The target is RNA polymerase sigma factor 70 region 1.1 domain-containing protein, from unclassified Candidatus Eisenbacteria, and the binder is an antibody Fv.

Target sequence: MVRLGKEDAEQLLKGKTPREIYEIVRDRVSKAPDASINDFFETLDWVVKEGYATEEELEAVEEENN

Starting design: VH: QVQLVQSGAEVKKPGSSVKVSCKASGGTISNIIISWVRQAPGQGLEWMGWILEFLSKNNYAQKFQGRVIITADESSNTAYMELNSLKSEDTAVYYCAKLSGDKDSALWSRLDFYLGIWGQGTMVTVSS VL: DIVLTQTPLSLPVSLGDQASISCRSSQSLEDDDGYSSLHWYLQKPGQSPKLLIYKVSNRASGVPDRFSGSGSGTDFTLKISRVEAEDLGVYFCSQTTSPFSYTFGAGTKLELK

In silico complex, binder last:
């Protein structure tokens, strides 16, 4: 999981669209040498759990990328 | 329905290198996890490493660390496996394979942990 | 590292026989959610391996219902209820304990007597 404090997460994610959130998480994981592929998906799970986006919304972004 | 087509057979001398290509169709190589697996004649399967270009991540099996380089080229939609310092024990068929997922959960199905789509294999023979 | 041990390594059969192949893991494959990422592949002569069973007991698309998988923890079994000629080849079990790092069993060759 990419490390996000609650206050840092609100600053990064509040008011963002699901696509913007998806790309923020992608960028942070790709730039973090210690982050794994699991961290990407665990972070998206956390994003859904905290209410920044729904699973369906993030799945739609992923489908658009393909 | 991703399909993976690999480059042709190679004959190499000990100490040289080989670079096998794996071209994807029906999907975008940078968005899928490509694993490389080899099989020596009459032997089992041996995982070598994987790449996901989308996240700029790769990993190599400890046995191959320092000798293998796995890359992907988005513009040609092709993944590559380069094995350096070849030995006769590296004689094998080399496969690329795509991680495939359960379609019941579209977002998380990319993490299903099985190799569902395989290339046709590339025979690499290392002989002195 | 996790070791997968398949038995038998060679399984001579007659067509119509039931066949049973074992895969044993050196440690439990069960994750925190109770799932085991234990898979079975079939490699027919001259072909690439193909997925047969995923996550212990789920048949891949197009796999006949004469194939079944079972097991938990460290002990897993693949069964073929009535062997047909197209079933001949080498069967591999595999697992992953972390994302996308795979271990394979040595294989079981299903061959005619």
């Amino acid at each position: 999981m990419v490390r996000l404090g609650k206050e840092d997460a609100e600053q990064l994610l509040k008011g963002k669209t699901p696509r913007e959130i998806y790309e923020i998480v992608r960028d942070r994981v790709s730039k973090a040498p210690d982050a794994s592929i699991n961290d990407f998906f665990e972070t998206l799970d956390w994003v859904v759990k905290e209410g920044y986006a729904t699973e369906e919304e993030l799945e739609a972004v992923e489908e658009e990328n393909n | 329905q991703v399909q993976l087509v690999q480059s042709g057979a190679e004959v190499k001398k000990p100490g040289s290198s080989v670079k096998v290509s794996c071209k994807a169709s029906g999907g975008t190589i940078s968005n899928i996890i490509i694993s490389w697996v080899r099989q020596a004649p009459g032997q089992g399967l041996e995982w070598m490493g994987w790449i996901l270009e989308f996240l700029s991540k790769n990993n190599y099996a400890q046995k191959f660390q320092g000798r293998v380089i796995i890359t992907a080229d988005e513009s040609s939609n092709t993944a590559y496996m380069e094995l350096n310092s070849l030995k006769s024990e590296d004689t094998a068929v080399y496969y690329c394979a795509k991680l495939s997922g359960d379609k019941d959960s579209a977002l998380w199905s990319r993490l299903d942990f099985y190799l569902g789509i395989w290339g046709q294999g590339t025979m690499v023979t290392v002989s002195s | 590292d996790i070791v997968l041990t398949q038995t038998p390594l060679s399984l001579p059969v007659s067509l119509g026989d039931q066949a049973s192949i074992s895969c044993r893991s050196s440690q439990s494959l069960e994750d925190d959610d109770g799932y085991s990422s234990l898979h079975w592949y079939l490699q027919k002569p001259g072909q690439s391996p193909k997925l047969l069973i995923y996550k212990v007991s789920n048949r891949a698309s197009g796999v006949p219902d004469r194939f079944s998988g079972s097991g938990s923890g460290t002990d897993f079994t693949l069964k073929i209820s009535r062997v047909e000629a197209e079933d001949l080849g080498v069967y591999f079990c595999s697992q992953t304990t972390s994302p996308f790092s795979y271990t394979f069993g040595a294989g079981t060759k299903l061959e005619l007597k």

Residues are numbered sequentially along each chain shown. Every structure and every outcome on this page is computed: the outcomes reflect how good the interface was predicted to be, and no experiment stands behind them.

The first variant carried the heavy-chain mutation L55A. L55 sits in CDR-H2, where its side chain packed against R26, V29, I37 and F40 of the target. Alanine keeps only a small stub of that hydrophobic side chain. The predicted effect was negative, and the starting design remained the current lead. The model did not settle on a trustworthy pose for the variant, so its new contacts can't be read. The likely reason is lost size: alanine is too short to fill the space leucine occupied among those four residues.

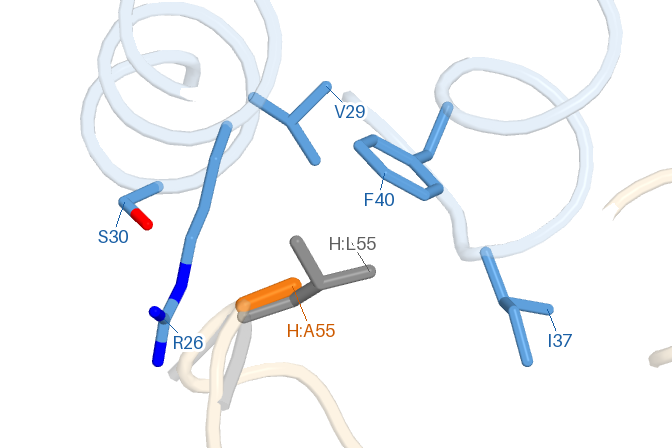
Close-up of heavy-chain L55A, with the old side chain in gray, the new one in orange and target residues R26, V29, S30, I37 and F40 in blue. Throughout, dashed lines are the polar contacts of just the one model drawn; only those that persist from model to model count as bonds in the text.

Next came heavy-chain N31E, in CDR-H1. N31 is polar but uncharged, and it only grazed N65 and N66 at the end of the target chain. Glutamate is slightly longer and brings a negative charge. The predicted effect was negative, so the current lead did not change. Again there was no reliable pose to inspect. The added charge may have been unwelcome, since the target's acidic E62 lies close by.

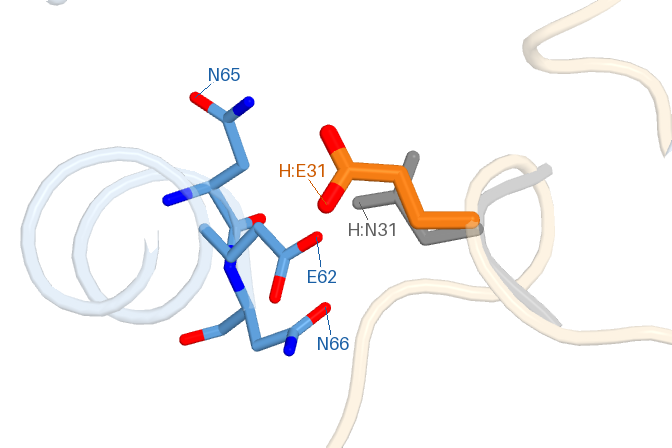
Close-up of heavy-chain N31E, with target residues E62, N65 and N66.

Heavy-chain L52R returned to CDR-H2. L52 packed on the target's I37, one hydrophobic side chain against another, and arginine is longer and positively charged. The predicted effect was strongly negative, and the variant was dropped. The model gave no dependable placement for R52. A plausible reason is that a charged side chain is a poor partner for the hydrophobic I37.

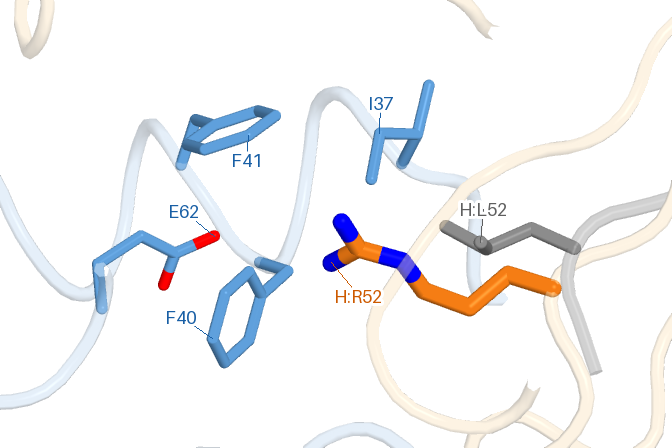
Close-up of heavy-chain L52R, with target residues I37, F40, F41 and E62.

The same position was then changed to valine. In heavy-chain L52V the side chain stays hydrophobic but becomes shorter, and the contact at stake was again the one with I37. The predicted effect was neutral, and the current lead stayed in place. V52 still packed on I37. Elsewhere, heavy-chain L107 gained a contact with E55, while heavy-chain F54 lost Y22 and light-chain F100 lost I37. Valine probably served about as well as leucine because it kept the hydrophobic character that I37 calls for.

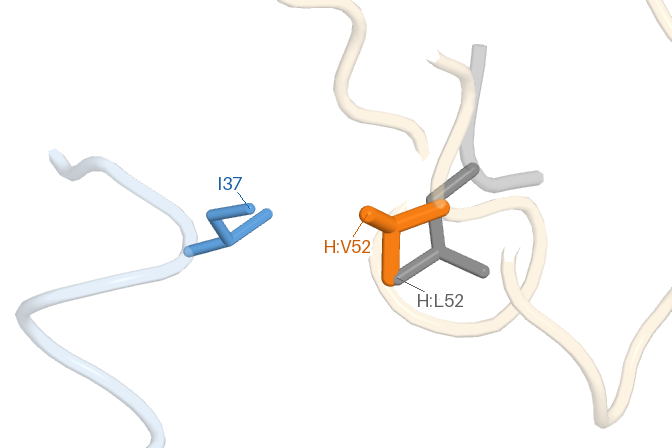
Close-up of heavy-chain L52V, with target residue I37.

The following variant joined two heavy-chain mutations, I33L/L111S. I33, in CDR-H1, packed on I37, and L111, in CDR-H3, packed on F41. The first swap exchanges one hydrophobic residue for another of the same size, while the second puts a small polar residue in place of a large hydrophobic one. Taken together, they had almost no predicted effect, and the lead was kept. L33 only brushed I37 and S111 had no lasting contact with the target, but light-chain F100 now packed on F41. That new contact may have made up for the losses, though the two mutations were not tested apart.

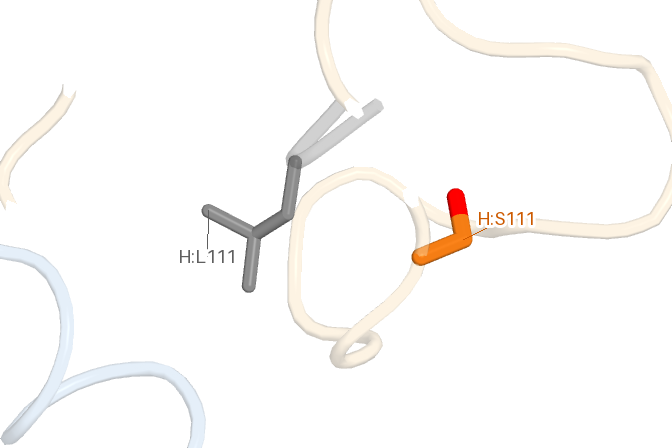
Close-up of heavy-chain L111S, with the old binder laid onto the new pose and no target residue close enough to be drawn.

Heavy-chain S100D placed an acidic residue near the start of CDR-H3. S100 had no steady contact with the target, so whatever the mutation did would have to come about indirectly. The predicted effect was positive, and S100D became part of the current lead. D100 did not touch the target either, and no other contact changed. The contacts therefore don't explain the gain, and its cause remains open.

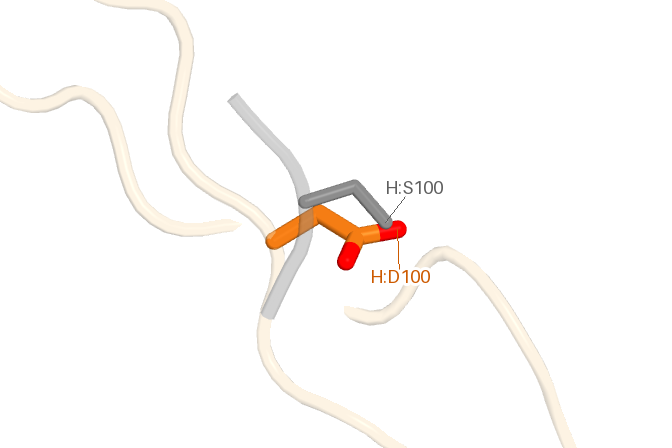
Close-up of heavy-chain S100D, with no target residue close enough to be drawn.

Position 52 was changed once more, this time to an aromatic residue, in heavy-chain L52Y. In the current lead L52 still packed on I37. The predicted effect was positive, and Y52 was carried forward. The tyrosine held the contact with I37, and the surroundings shifted: heavy-chain K103 formed a salt bridge with E55, heavy-chain S109 and light-chain F100 packed on F41, and heavy-chain L111 let go of F41. The broad ring probably covers I37 better than leucine did, while avoiding the charge that arginine brought.

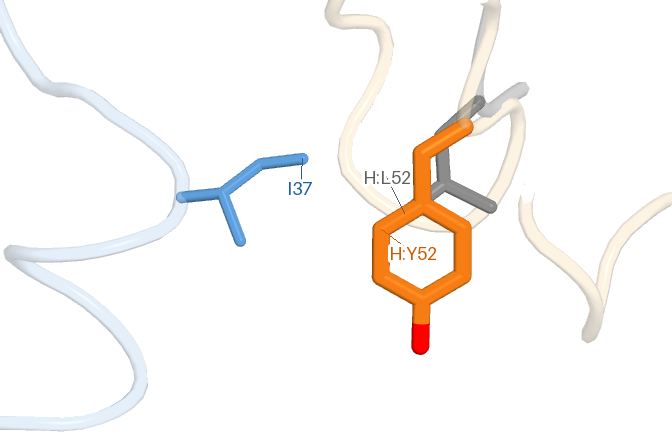
Close-up of heavy-chain L52Y, with target residue I37.

Heavy-chain K103R swapped one positively charged residue for another in CDR-H3. K103 packed on E55 and made salt bridges with both E55 and E59, two acidic residues on the target. The predicted effect was negligible, and K103 was retained. R103 kept its salt bridge with E59 and packed on it, but lost E55. The positive charge seems to be what matters most here, as either residue can pair with an acidic one.

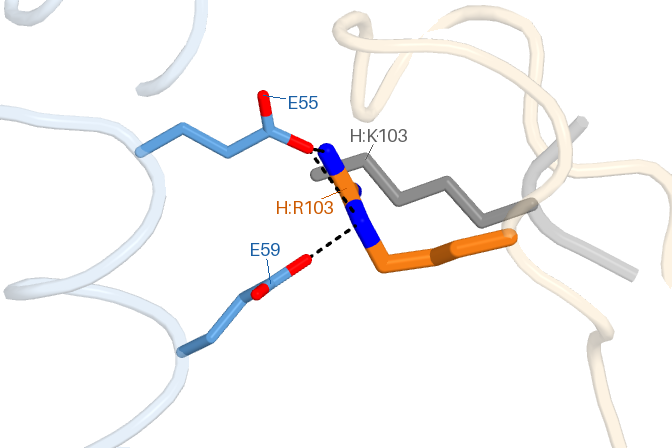
Close-up of heavy-chain K103R, with target residues E55 and E59.

Heavy-chain N31D went back to CDR-H1. In the current lead the side chain of N31 made a hydrogen bond to the backbone of N65. Aspartate has nearly the same shape as asparagine but is negatively charged. The predicted effect was negative, and N31 stayed. D31 merely skimmed N65 and N66, and the hydrogen bond was gone. As with N31E, the likely problem is a negative charge where a neutral amide had been, near an already acidic stretch of the target.

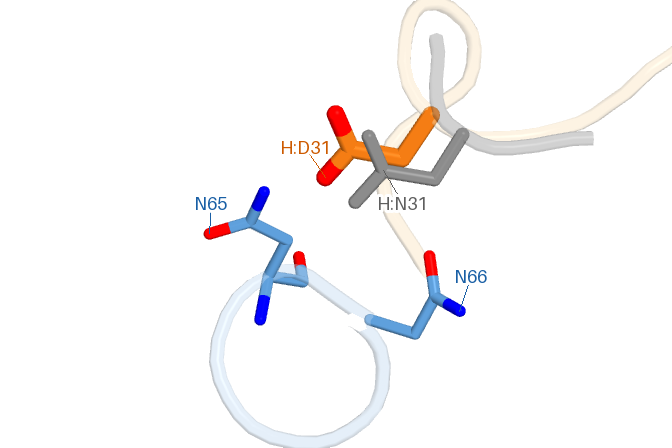
Close-up of heavy-chain N31D, with target residues N65 and N66.

Heavy-chain K57V altered the far end of CDR-H2. The side chain of K57 hydrogen-bonded to the backbone of V29, A32 and A35 and also packed on V29. Valine is short and purely hydrophobic. The predicted effect was strongly negative, and the current lead kept its lysine. V57 did little more than touch A35, although heavy-chain I33 gained a contact with I37. The simplest explanation is that valine's side chain cannot form hydrogen bonds, so all three were lost.

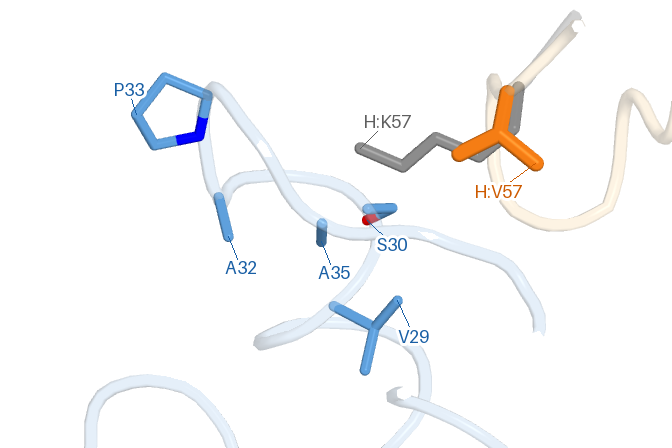
Close-up of heavy-chain K57V, with target residues V29, S30, A32, P33 and A35.

A second pair followed in CDR-H3, heavy-chain A106G/L111V. A106 lightly touched D45 and E55, and L111 had no steady contact with the target by this stage. Both mutations trim the side chain. The predicted effect was positive, and the pair entered the current lead. G106 still brushed E55, V111 remained out of contact, and heavy-chain W108 now packed on D45. Less bulk in the loop may have let the tryptophan settle, but nothing here shows which of the two mutations helped, or whether both did.

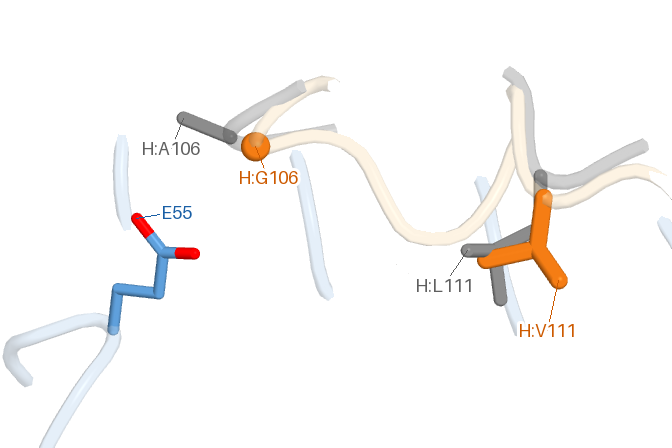
Close-up of heavy-chain A106G/L111V, with target residue E55.

Heavy-chain F54Y added a hydroxyl group to an aromatic ring in CDR-H2. F54 packed on Y22, R26 and F40, and its backbone hydrogen-bonded to R26. The predicted effect was close to nil, so F54 was kept. Y54 held on to Y22, R26 and the backbone hydrogen bond and gained a side-chain hydrogen bond to E23, but no longer packed on F40. The polar gain and the hydrophobic loss may roughly have cancelled out.

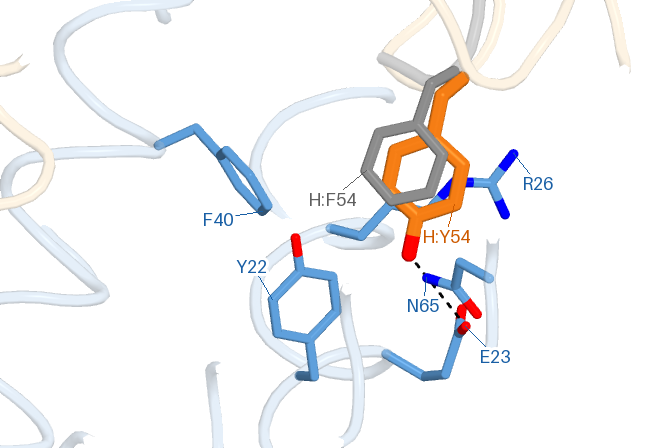
Close-up of heavy-chain F54Y, with target residues Y22, E23, R26, F40 and N65.

The next variant carried heavy-chain Y52W/F113D. Y52 packed on I37, and F113, in CDR-H3, packed on F41. One mutation enlarges an aromatic residue, and the other replaces an aromatic residue with an acidic one. The predicted effect was strongly negative, and neither was adopted. W52 packed on both I37 and F41, whereas D113 had no steady contact, and heavy-chain K103 lost its packing on E55 and its salt bridges with E55 and E59. An acidic side chain is a poor match for F41, which makes F113D the likelier culprit, but the pair was never separated.

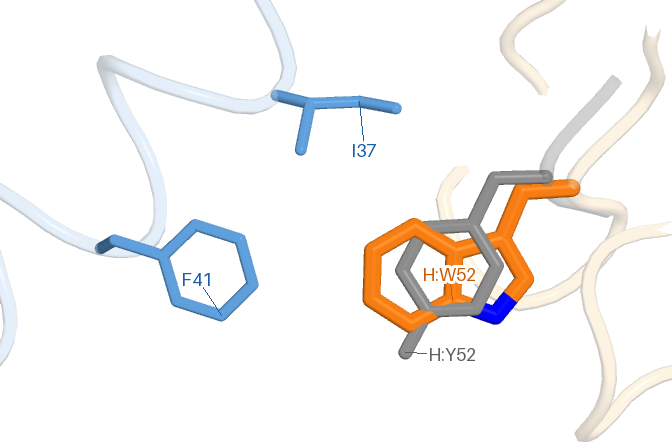
Close-up of heavy-chain Y52W, with target residues I37 and F41.

Heavy-chain K57Y tried a bulky aromatic residue that can still hydrogen-bond, in place of the lysine that reached the backbone of V29, A32 and A35. The predicted effect was strongly negative, and the lysine stayed. Y57 kept the hydrogen bond to the backbone of A35 and packed on A35, S36 and I37, but lost those to V29 and A32. Tyrosine is probably too bulky and rigid to stand in for lysine's slender, flexible chain here.

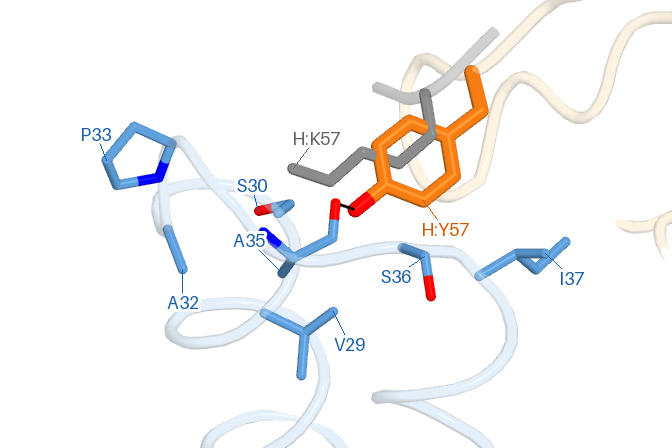
Close-up of heavy-chain K57Y, with target residues V29, S30, A32, P33, A35, S36 and I37.

Heavy-chain F54P put a compact, rigid residue where F54 packed on Y22, R26 and F40 and hydrogen-bonded to R26 through its backbone. The predicted effect was strongly negative, and the current lead was unchanged. P54 only just reached R26, and the backbone hydrogen bond disappeared. Heavy-chain K103 gained packing on E59, which evidently did not compensate. Proline has no aromatic ring to spread over Y22 and F40, whereas the tyrosine tried earlier did.

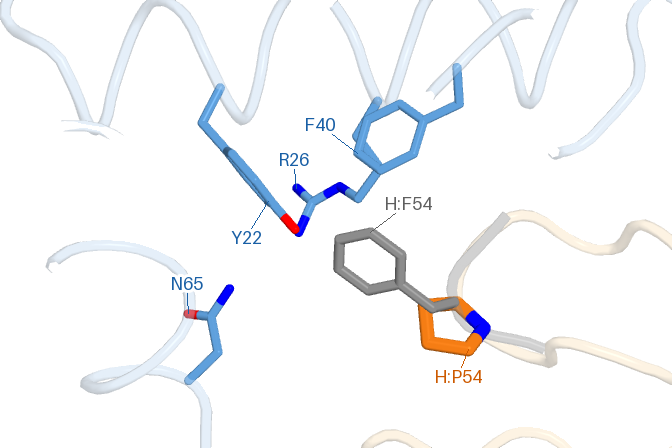
Close-up of heavy-chain F54P, with target residues Y22, R26, F40 and N65.

Heavy-chain F113Y was a gentler change in CDR-H3, adding a hydroxyl group to the ring that packed on F41. The predicted effect was positive, and Y113 joined the current lead. Y113 packed on F41 just as F113 had, and no other contact changed. Keeping the aromatic ring explains why the contact survived, but not why the variant improved.

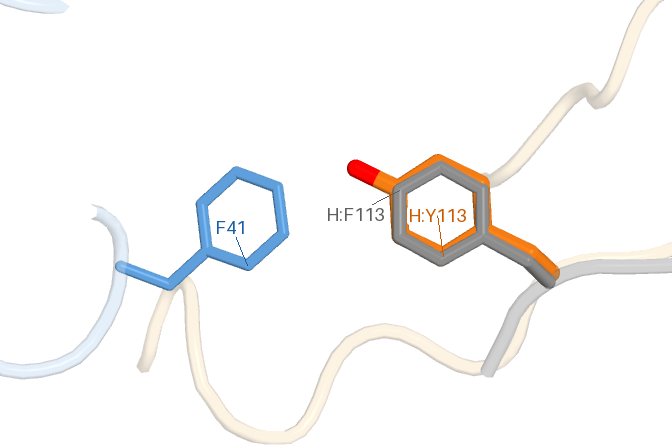
Close-up of heavy-chain F113Y, with target residue F41.

Heavy-chain W108F tested the most richly connected residue in CDR-H3. W108 packed on F41, L44, D45, V48, E55, L58, E59 and E62, with a backbone hydrogen bond to D45 and a side-chain hydrogen bond to E62. The predicted effect was strongly negative, and W108 was kept. F108 packed only on F41, L44, D45 and L58, and both hydrogen bonds were lost. The damage spread: K103 lost its salt bridge with E55, and S109 lost its packing on F41 and its backbone hydrogen bond to D45. New contacts from heavy-chain L55 to S30 and L107 to E55 did not make up for this. Phenylalanine is smaller and has no polar group in its ring, so it likely cannot do both of tryptophan's jobs.

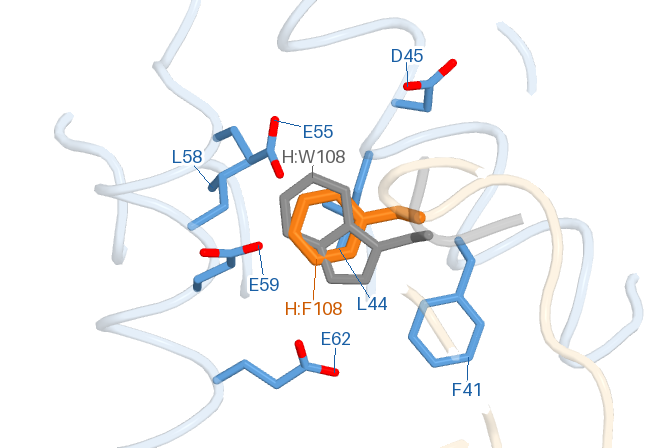
Close-up of heavy-chain W108F, with target residues F41, L44, D45, E55, L58, E59 and E62.

Heavy-chain Y113I replaced the aromatic ring over F41 with a branched hydrophobic side chain. The predicted effect was strongly negative, and Y113 stayed in the current lead. I113 had no steady contact with the target. Heavy-chain L55 gained packing on V29 and a backbone hydrogen bond to S30, and K103 packed on E59, but these did not offset the loss. Being hydrophobic is apparently not enough at this position; F41 seems to need a flat aromatic partner.

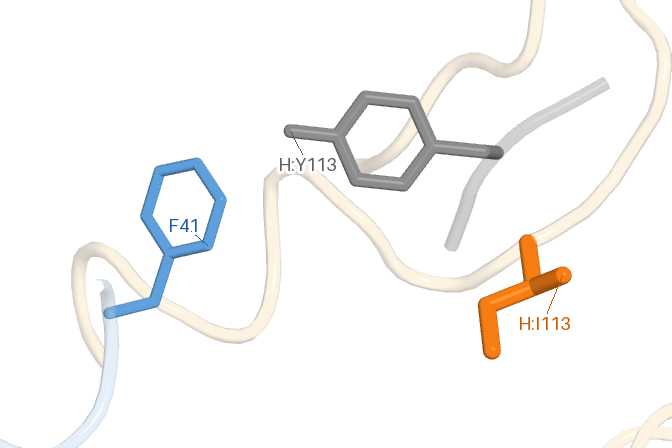
Close-up of heavy-chain Y113I, with target residue F41.

The best design overall was therefore the one carrying heavy-chain S100D/L52Y/A106G/L111V/F113Y, with a strongly positive predicted effect relative to the starting design.

Final design: VH: QVQLVQSGAEVKKPGSSVKVSCKASGGTISNIIISWVRQAPGQGLEWMGWIYEFLSKNNYAQKFQGRVIITADESSNTAYMELNSLKSEDTAVYYCAKLDGDKDSGLWSRVDYYLGIWGQGTMVTVSS VL: DIVLTQTPLSLPVSLGDQASISCRSSQSLEDDDGYSSLHWYLQKPGQSPKLLIYKVSNRASGVPDRFSGSGSGTDFTLKISRVEAEDLGVYFCSQTTSPFSYTFGAGTKLELK

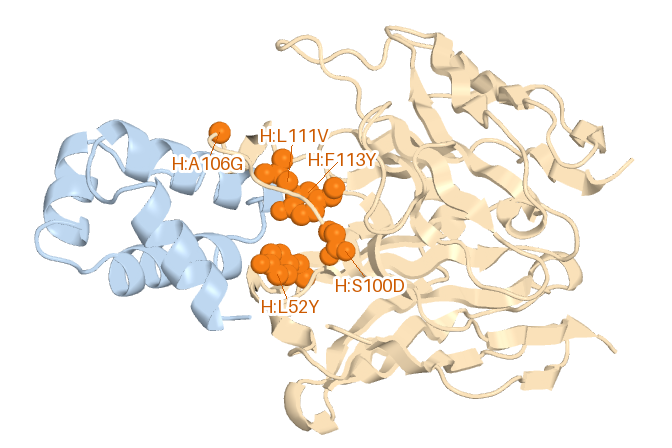
The whole final complex, with the target in pale blue, the binder in pale orange and the side chains that differ from the start shown as orange spheres.

For this target, the predictions favor a heavy chain that covers a hydrophobic patch around I37, F40 and F41 and places positive charge beside the acidic E55 and E59. At position 52, facing I37, they favor tyrosine; leucine and valine are serviceable, arginine is to be avoided, and tryptophan is unresolved because it was tried only alongside F113D. Position 54 wants an aromatic ring, phenylalanine or tyrosine, and not proline. Position 55 wants leucine's bulk rather than alanine.

Position 57 calls for lysine, which reaches several backbone groups at once; neither valine nor tyrosine replaced it. Position 31 suits a neutral asparagine, and acidic residues there are best avoided. Position 103 needs a positive charge, from lysine or arginine. Position 108 needs tryptophan, for both its size and its hydrogen bond to E62. Position 113 needs an aromatic residue over F41, with tyrosine ahead of phenylalanine; isoleucine failed in the predictions, and aspartate looks unsuitable, though it was never tested alone.

Two gains should be borrowed with caution. S100D helped without touching the target, and A106G/L111V helped only as a pair.